The starting design is an antibody Fv modelled against an excisionase family DNA binding protein from Bradyrhizobium.

Target: MRDVMEGRPRSLRLATVKEARAYAKLGNTKLYEKINDGSITAYKREGKTLVCLDSIDAMNERELVPWKTRR

Starting design: VH: QVQLQQSGPELVRPGASVKISCKASGYTLTPFLMNWVKQRPGQGLEWIGWINLNSGNTKYNEKFKGKATLTVDKSSSTAFMQLSSLTSEDSAVYFCATLEADYIDYWGQGTTVTVSS VL: DIVMTQAAFSNPVTLGTSASISCRSSKSLTRLSGYIFLYWYLQRPGQSPQLLIYRGSDRYSGVPDRFSGSGSGTDFALRISRVEAEDVGVYYCGQYLDKPYTFGTGTKLELK

Structure prediction before any mutation:
């Protein structure tokens, strides 16, 4: 692929806030709380906030505690 | 793609403070989080904390509370780290670095701080 | 805090042969889904760290396929096949599961 051949990083899976809310199943307030506490990674582009979808997956993996692990 | 430019080397006396900067530049895609990492000669990497460039919120490694203070100038997308009450243990290279997804993948060039009597 | 443990030096290797660098964590970095919060960095002399491997085994963009990550739980390895001179440097493992984020002290790759 062109990016790999040029040694550039992979394209980020970036979403709008609306798309990220749907993906994470979070309301607007909770999504921004997760962005602000570092659980979800976001970027600013031309005044707009873009959310990395892979960071939502990582947040879910950190927050899911196996039931048996606690007992 | 973000490019991180850090301020130049610092030679400082014990007991003083120093403030180093890290500016995100390049494309229009500006990250929200800026991490800071300490590396002493022959030592590993120590995470100091991060600052959210948009909100100013911070998270610190407890080891560095009281030593490091992270601030931001939102208008220039420039992060700052102030180190206080300097001792020889603070002589190190300090990196700023950004997160992509769930990991750090872009690093500044490093700022050498040398504390000498 | 999660402690990341590495030996300070690898066994010296000859150009073109394989090297293996180990990393151990004090807590499992592998989630039940198989998701792994273990990352590998290379710092060449005079340079900043650069990401090689994320999530245990995924190569970062532009990283040659002679670098591979393996392991799970608390035991991980970075394998470098066909070692080249540019691979000389210090290799760090790091974890981003819990804050504070922590790294090993680094393993220096040496050539014979």
């Amino acid at each position: 692929m062109r990016d790999v051949m040029e040694g550039r990083p992979r394209s980020l899976r970036l979403a709008t806030v609306k798309e990220a809310r749907a993906y994470a199943k979070l309301g607007n307030t909770k999504l921004y709380e997760k962005i602000n506490d570092g659980s979800i990674t976001a970027y600013k582009r031309e005044g707009k906030t873009l959310v990395c979808l892979d960071s939502i997956d990582a947040m879910n993996e950190r927050e899911l505690v196996p039931w048996k692990t606690r007992r | 793609q973000v490019q991180l430019q850090q301020s130049g080397p610092e030679l400082v006396r014990p007991g003083a403070s120093v403030k180093i900067s890290c500016k995100a530049s390049g494309y229009t895609l500006t990250p929200f989080l800026m991490n800071w990492v300490k590396q002493r000669p022959g030592q590993g990497l120590e995470w100091i904390g991060w600052i959210n460039l948009n909100s100013g919120n911070t998270k610190y490694n407890e080891k560095f509370k009281g030593k490091a203070t992270l601030t931001v100038d939102k208008s220039s997308s420039t992060a700052f780290m102030q180190l206080s009450s300097l001792t020889s243990e603070d002589s190190a290279v300090y990196f700023c670095a950004t997160l992509e997804a769930d990991y750090i993948d872009y690093w500044g060039q490093g700022t050498t701080v040398t504390v000498s009597s | 805090d999660i402690v990341m443990t590495q030996a300070a030096f690898s066994n010296p290797v000859t150009l073109g042969t394989s090297a293996s660098i180990s990393c151990r964590s004090s807590k499992s970095l592998t989630r039940l889904s198989g998701y792994i919060f273990l990352y590998w960095y290379l710092q060449r002399p005079g340079q900043s760290p650069q990401l090689l491997i994320y999530r245990g085994s995924d190569r970062y963009s532009g990283v040659p396929d002679r670098f591979s990550g393996s392991g799970s739980g608390t035991d991980f390895a970075l394998r470098i096949s066909r070692v080249e001179a540019e691979d000389v440097g210090v290799y760090y493992c790091g974890q981003y599961l819990d804050k504070p984020y922590t790294f090993g002290t680094g393993t220096k790759l040496e050539l014979k």

All structures and binding changes here come from computer modelling, not measurement. Numbering is sequential along each chain, and residues without a heavy-chain or light-chain label belong to the target.

The heavy-chain CDR-H1 loop lies along the target strand from Ala42 to Arg45, while CDR-H3 reaches Leu12, Thr41 and Ala58. Light-chain CDR-L1 covers the helix bearing Glu61 and Arg62. This design is the first template, the best so far, on which each variant is built.

## Heavy-chain 100, light-chain 97

Heavy-chain Glu100 rests on Leu12, and light-chain Leu97 grazes Arg62. What do heavy-chain E100T and light-chain L97K do?

Predicted affinity is about the same, so the template stays. Threonine still meets Leu12, and the lysine's backbone hydrogen-bonds to Arg62. Neither contact calls for a particular charge.

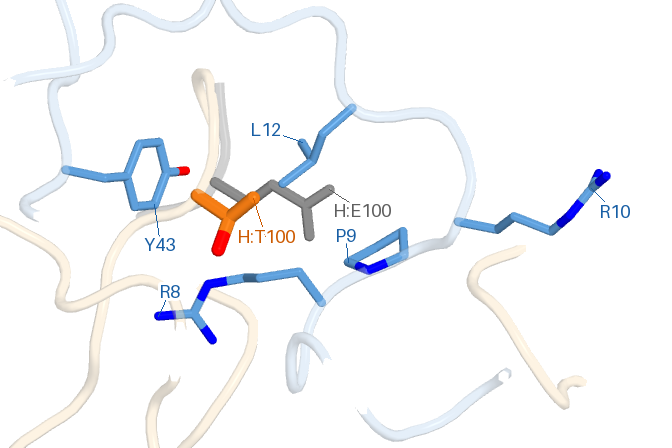
Heavy-chain E100T near Leu12 and Tyr43, with the old side chain gray, the new one orange and target residues blue. The close-ups each come from a single predicted structure, whose polar contacts are dashed; the discussion ignores those that don't recur across predictions.

## Heavy-chain 33 and 100

What about heavy-chain L33V/E100M, replacing a leucine that skims Gly38 and the glutamate on Leu12?

The pair is predicted to be harmless but is not kept. Valine loses touch, while methionine lies against Leu12 and Tyr43 and bonds to the latter through its backbone. Extra hydrophobic contact seems to buy little here.

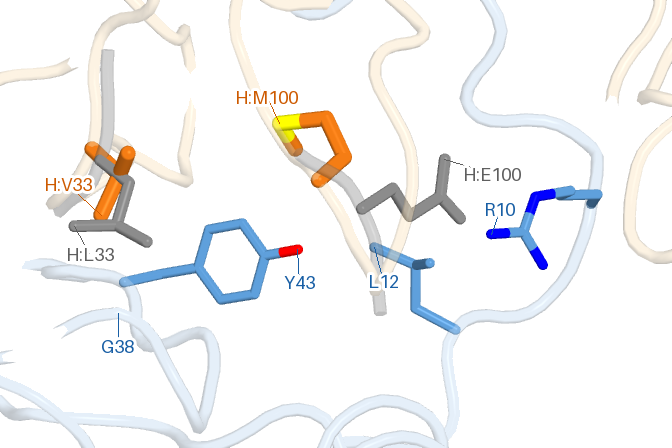
Heavy-chain L33V/E100M with Arg10, Leu12, Gly38 and Tyr43.

## Heavy-chain 33, light-chain 36

How does heavy-chain L33Q, again beside Gly38, fare with light-chain I36T, at a position out of contact?

Predicted affinity is higher, and this becomes the template. Glutamine meets Thr41 and hydrogen-bonds to the Ala42 backbone, which leucine's side chain cannot do. That may explain the gain, though the threonine, still out of contact, could contribute indirectly.

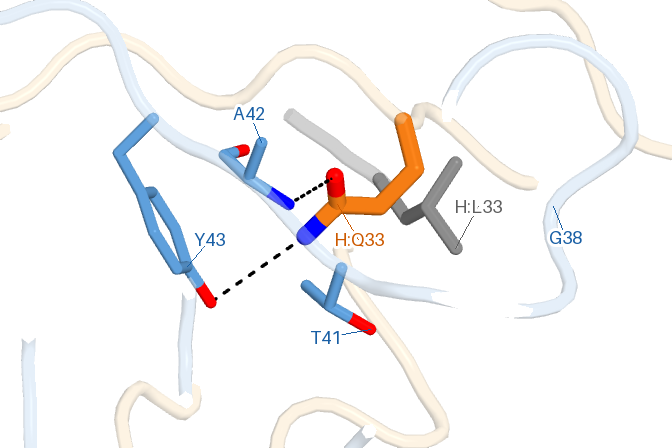
Heavy-chain L33Q beside Thr41 and Ala42.

## Heavy-chain 52, light-chain 31

Heavy-chain Asn52 and light-chain Arg31 hydrogen-bond to the backbones of Ile35 and Glu61, respectively. What follows from heavy-chain N52V and light-chain R31H?

The variant is predicted to be very harmful and is dropped. Valine touches Asn36 but loses the bond; histidine keeps its bond and moves against Arg62 and Leu64. Heavy-chain Asp102 also ends up near Asp54, so repulsion may compound the loss.

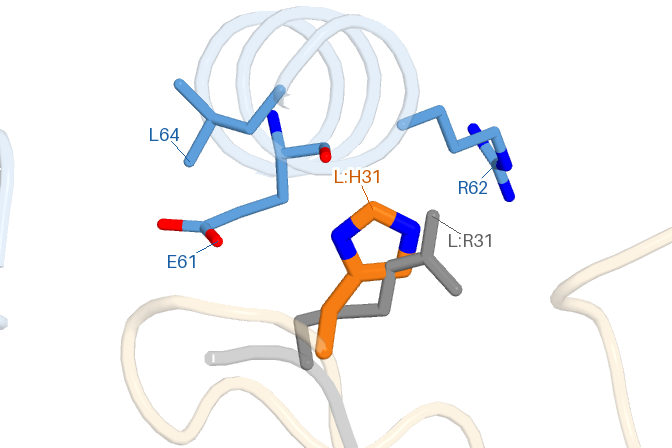
Light-chain R31H among Glu61, Arg62 and Leu64.

## Both CDR3 loops and CDR-H1

What happens with heavy-chain T30I/L99R and light-chain P100Q/Y101L? Of the old residues, only the threonine engages the target, pairing backbones with Lys44.

Predicted affinity rises, and all four mutations enter the template. The pose shifts, isoleucine preserves the pairing, and the light-chain pair stays out of contact. Arginine reaches Thr41 and hydrogen-bonds to the Gly38 and Ser39 backbones. Backbone carbonyls suit its donor-rich tip, plausibly outweighing repulsion from Arg62, although its effect is not isolated.

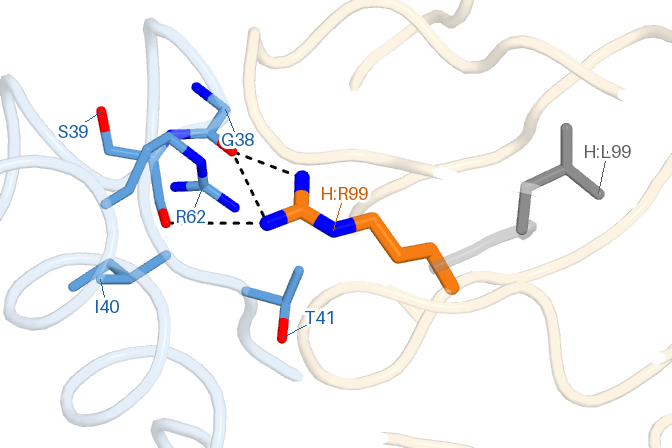
Heavy-chain L99R with Gly38, Ser39, Thr41 and Arg62.

## Heavy-chain 50, light-chain 61

Heavy-chain Trp50 covers Asp37 and Gly38, and light-chain Ser61 now touches Arg10. How do heavy-chain W50N and light-chain S61F compare?

They are predicted to be harmful and are discarded. Phenylalanine stays on Arg10, but asparagine loses contact. The likely cost is the missing flat ring, which fits well over a glycine.

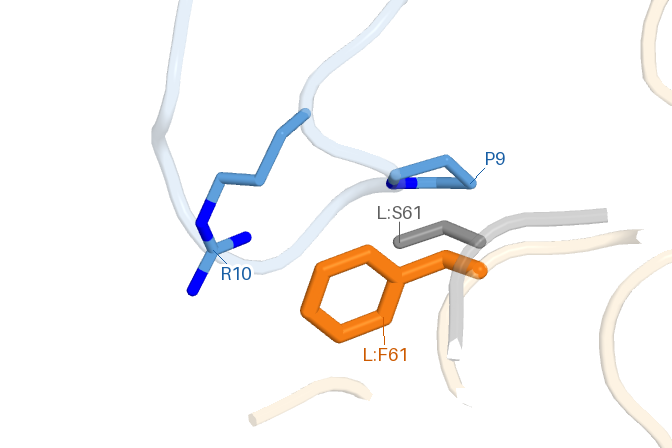
Light-chain S61F near Pro9 and Arg10.

## Heavy-chain 30, 32, 101 and 103

What does heavy-chain I30E/F32A/A101H/Y103W do? Isoleucine pairs with Lys44, phenylalanine nestles among Ile35, Ala42, Tyr43, Lys44 and Thr49, alanine meets Asp54 and Ser55, and tyrosine brushes Arg10.

Predicted affinity is far lower, and the template stands. Glutamate keeps the pairing, histidine moves to Leu12 and Thr41, and tryptophan makes no lasting contact. The chief suspect is heavy-chain F32A, which gives up extensive packing and a backbone bond to Ala42.

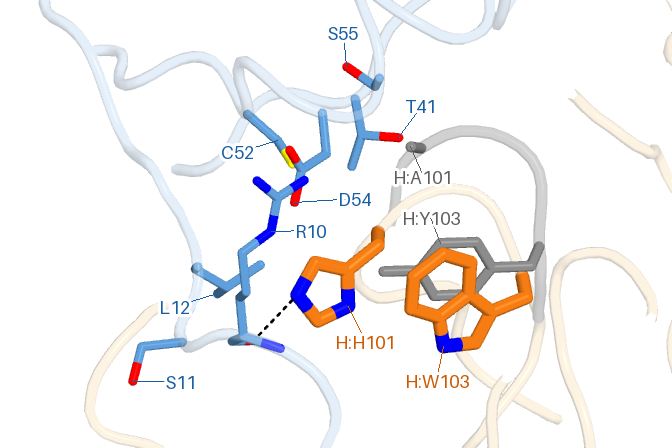
Heavy-chain A101H/Y103W with Arg10, Leu12, Thr41 and Asp54.

## Acids in the CDR3 loops

Heavy-chain Glu100 now forms a salt bridge with Arg10 and contacts Leu12 and Thr41; light-chain Leu97 bonds to Arg62 through its backbone. What of heavy-chain E100D with light-chain L97E?

The change is predicted to be neutral and is left behind. The shorter aspartate hydrogen-bonds to Ser11 and Tyr43 instead, perhaps an even trade. The new glutamate hardly engages Arg62 despite its opposite charge.

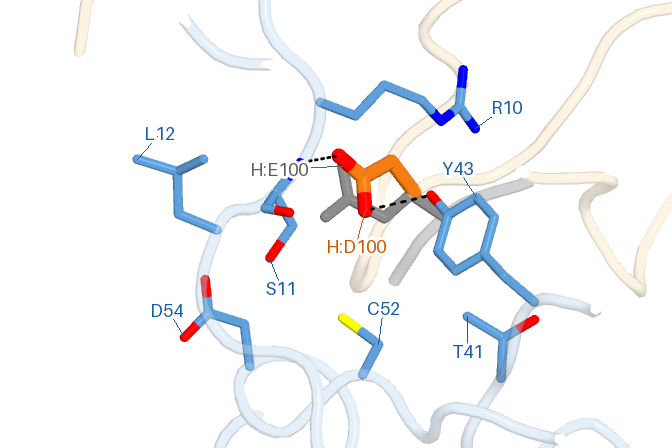
Heavy-chain E100D near Arg10, Ser11 and Tyr43.

## Around Gly38 and Arg10

Heavy-chain Gln33 now only skims Gly38, beside the bonds from heavy-chain Arg99. Light-chain Tyr60 rests on Arg10, and light-chain Lys99 contacts Ser39 and Arg62. How do heavy-chain Q33L/R99K and light-chain Y60K/K99R fare?

Predicted affinity falls, so none is kept. Leucine still skims Gly38, and the light-chain arginine gains a salt bridge with Asp37. However, the heavy-chain lysine bonds to Gly38 and Thr41 without Ser39, and the light-chain lysine leaves Arg10. Either loss could matter.

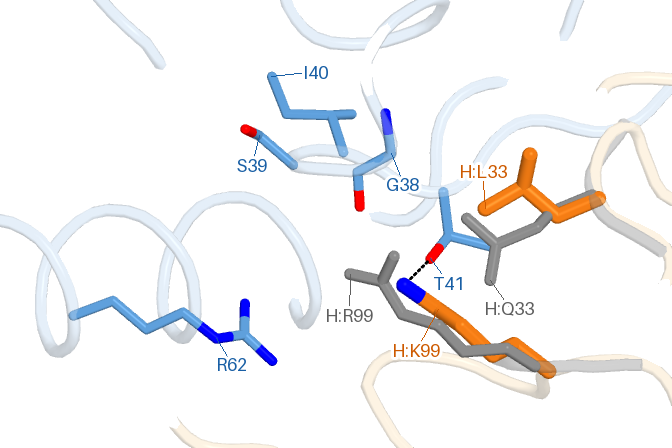
Heavy-chain Q33L/R99K with Gly38, Ser39 and Thr41.

## Polar contacts on both chains

What about heavy-chain N54V/R99L with light-chain S33N/Y60K? In order, the old residues bond to Lys44, bond to Gly38 and Ser39, bond to Glu61, and rest on Arg10.

This set is predicted to be harmful and is rejected. Asparagine holds Glu61, and leucine contacts Thr41 and Tyr43, but the Lys44, Gly38 and Ser39 bonds vanish, as does the Arg10 contact. Nonpolar replacements probably leave polar partners unsatisfied.

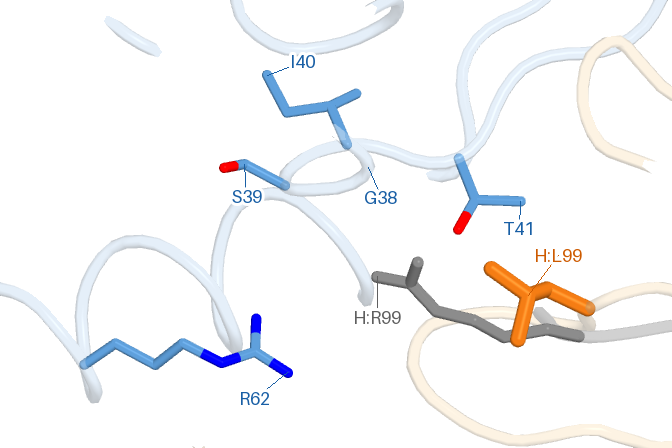
Heavy-chain R99L beside Gly38, Ser39 and Thr41.

## Heavy-chain 30, light-chain 32

Heavy-chain Ile30 pairs with Lys44, and light-chain Leu32 touches Pro66. Do heavy-chain I30D and light-chain L32Y matter?

Predicted affinity hardly moves, and the template is unchanged. The backbone pairing survives, as expected of a bond needing no side chain. Tyrosine spreads over Leu64, Val65 and Pro66 without evident reward.

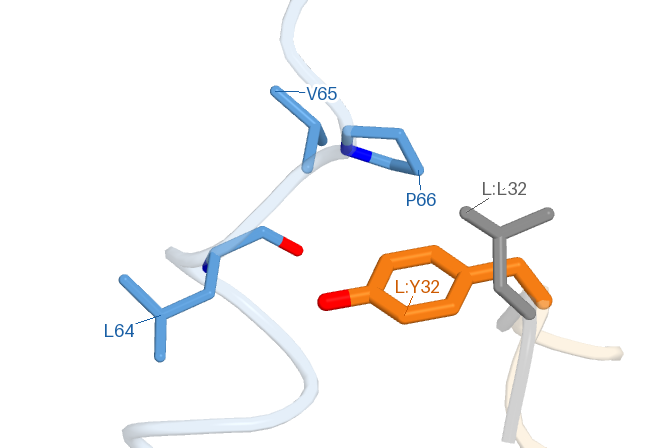
Light-chain L32Y against Leu64, Val65 and Pro66.

## Light-chain 33 and 35

What does light-chain S33R/Y35E do, where serine hydrogen-bonds to Glu61 and tyrosine covers Ala58 and Glu61?

It is predicted to be harmless, though not adopted. Both new residues touch Glu61, and arginine also reaches Leu64, but no salt bridge forms. The contacts do not explain why an acid beside Glu61 is tolerated.

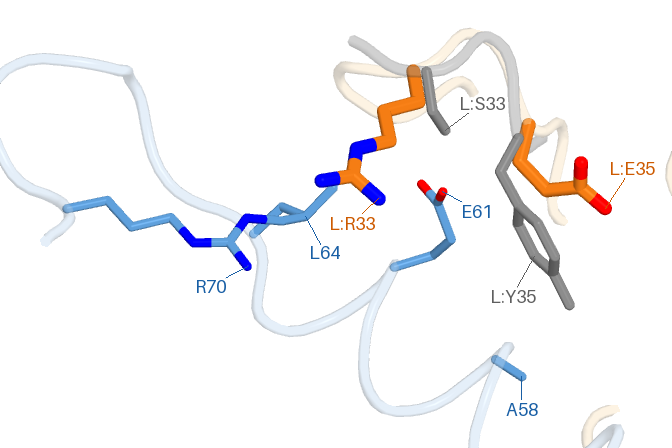
Light-chain S33R/Y35E near Ala58, Glu61 and Leu64.

## Heavy-chain 57 and 105

Heavy-chain Asn57 grazes Asn36, and heavy-chain Asp105 forms a salt bridge with Arg10. How does N57H/D105N fare?

The pair is predicted to be helpful and joins the template. Histidine settles against Asn36, while the new asparagine leaves the target. The ring's broader contact may help, and an exposed salt bridge can be worth little, but the two effects cannot be separated.

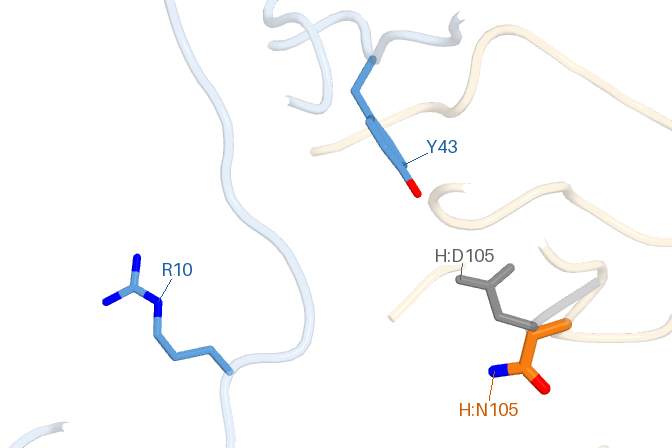
Heavy-chain D105N with Arg10 and Tyr43.

## Heavy-chain 29, light-chain 99

What comes of heavy-chain L29I and light-chain K99Y? The leucine lies against Leu14, Tyr43 and Arg45; the lysine bonds to Ser39 and touches Arg62.

Predicted affinity is level, so neither is retained. Isoleucine loses Leu14, while tyrosine trades the hydrogen bond for packing across Gly38, Ser39 and Arg62. Gains and losses may cancel.

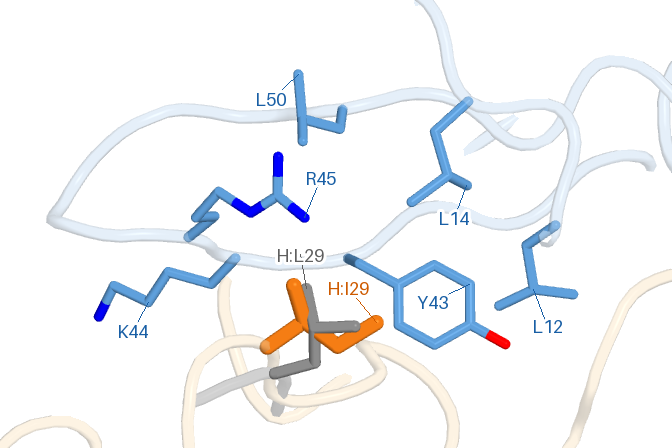
Heavy-chain L29I among Leu14, Tyr43 and Arg45.

## Heavy-chain 101, light-chain 37

Heavy-chain Ala101 meets Asp54, and light-chain Phe37 spans Ala58, Glu61 and Arg62. What happens with heavy-chain A101T and light-chain F37E?

Predicted affinity drops steeply, and both are discarded. Threonine's backbone bonds to Thr41 and glutamate forms a salt bridge with Arg62, but the pose shifts and heavy-chain Arg99 loses Ser39 and Thr41. A charge pair may poorly replace a ring across the helix, or threonine may crowd the loop.

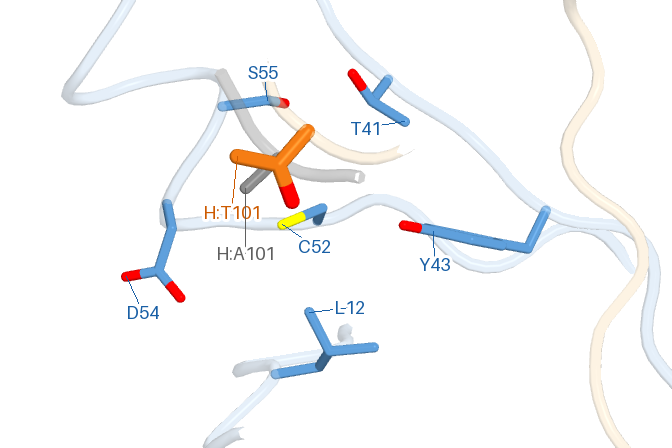
Heavy-chain A101T near Thr41 and Asp54.

## Heavy-chain 55, light-chain 31

How do heavy-chain S55I and light-chain R31H compare with a serine brushing Asn36 and an arginine bonding to the Glu61 and Leu64 backbones?

They are predicted to be harmful, leaving the template in place. Isoleucine meets Asn36 as heavy-chain His57 loses it. The new histidine still bonds to Glu61 and Leu64, but light-chain Phe37 leaves Ala58. Both variants carrying R31H lose ground, hinting that arginine fits better, though neither isolates it.

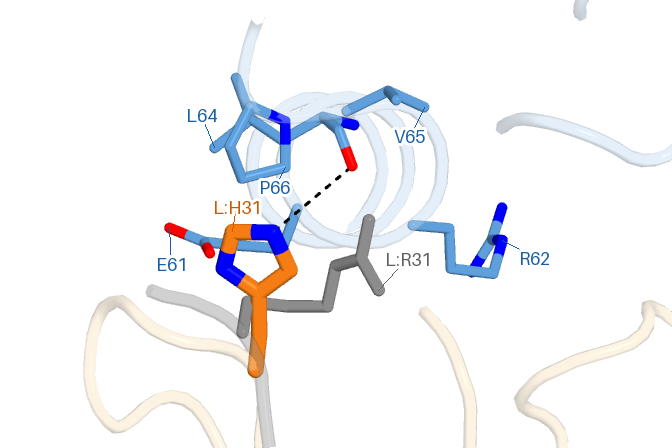
Light-chain R31H with Glu61, Arg62 and Leu64.

## Heavy-chain 30 and 52

What does heavy-chain I30F/N52D do, with isoleucine paired to Lys44 and asparagine now only grazing Ile35 and Asn36?

Predicted affinity is essentially unchanged, and the variant is set aside. The pose shifts, gaining contacts with Arg10 and losing some with Arg62. Aspartate remains marginal, and the backbone pairing persists through yet another side chain.

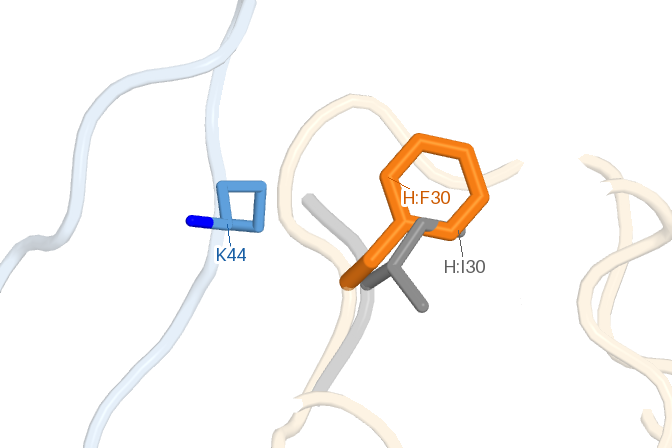
Heavy-chain I30F beside Lys44, with the old binder laid onto the new pose.

## What the target wants

The best design carries heavy-chain T30I/L33Q/N57H/L99R/D105N and light-chain I36T/P100Q/Y101L. Its interface is confidently modelled, and its predicted affinity is far above the start's.

Final design: VH: QVQLQQSGPELVRPGASVKISCKASGYTLIPFQMNWVKQRPGQGLEWIGWINLNSGHTKYNEKFKGKATLTVDKSSSTAFMQLSSLTSEDSAVYFCATREADYINYWGQGTTVTVSS VL: DIVMTQAAFSNPVTLGTSASISCRSSKSLTRLSGYTFLYWYLQRPGQSPQLLIYRGSDRYSGVPDRFSGSGSGTDFALRISRVEAEDVGVYYCGQYLDKQLTFGTGTKLELK

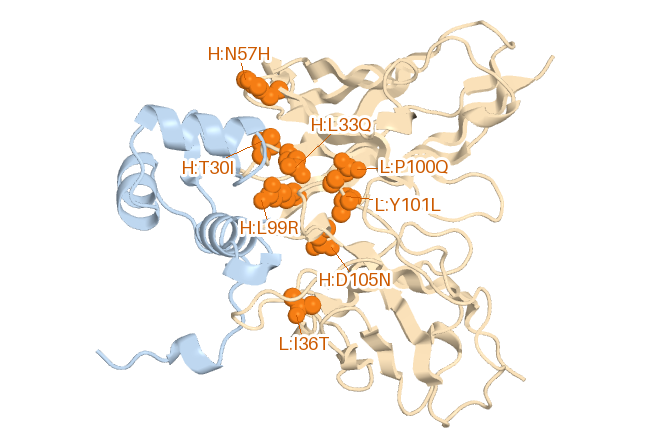
The final complex, target pale blue and binder pale orange, with side chains that differ from the start as orange spheres.

The predictions favor backbone pairing between CDR-H1 and the target strand at Ala42 and Lys44, supported by aromatics: heavy-chain Phe32 beside Ile35 and Tyr43, heavy-chain Trp50 over Gly38, and light-chain Phe37 across the helix. They also favor long hydrogen-bond donors, with heavy-chain Arg99 at the Gly38 and Ser39 backbones and light-chain Arg31 at Glu61 and Leu64. Heavy-chain Asn54 at Lys44 and His57 on Asn36 appear useful, while heavy-chain positions 30 and 100 accept varied side chains.

Since mutations always came in groups, these assignments are inferences. On that evidence, avoid shrinking the three aromatics, replacing the two arginines, or giving up packing merely to gain a salt bridge.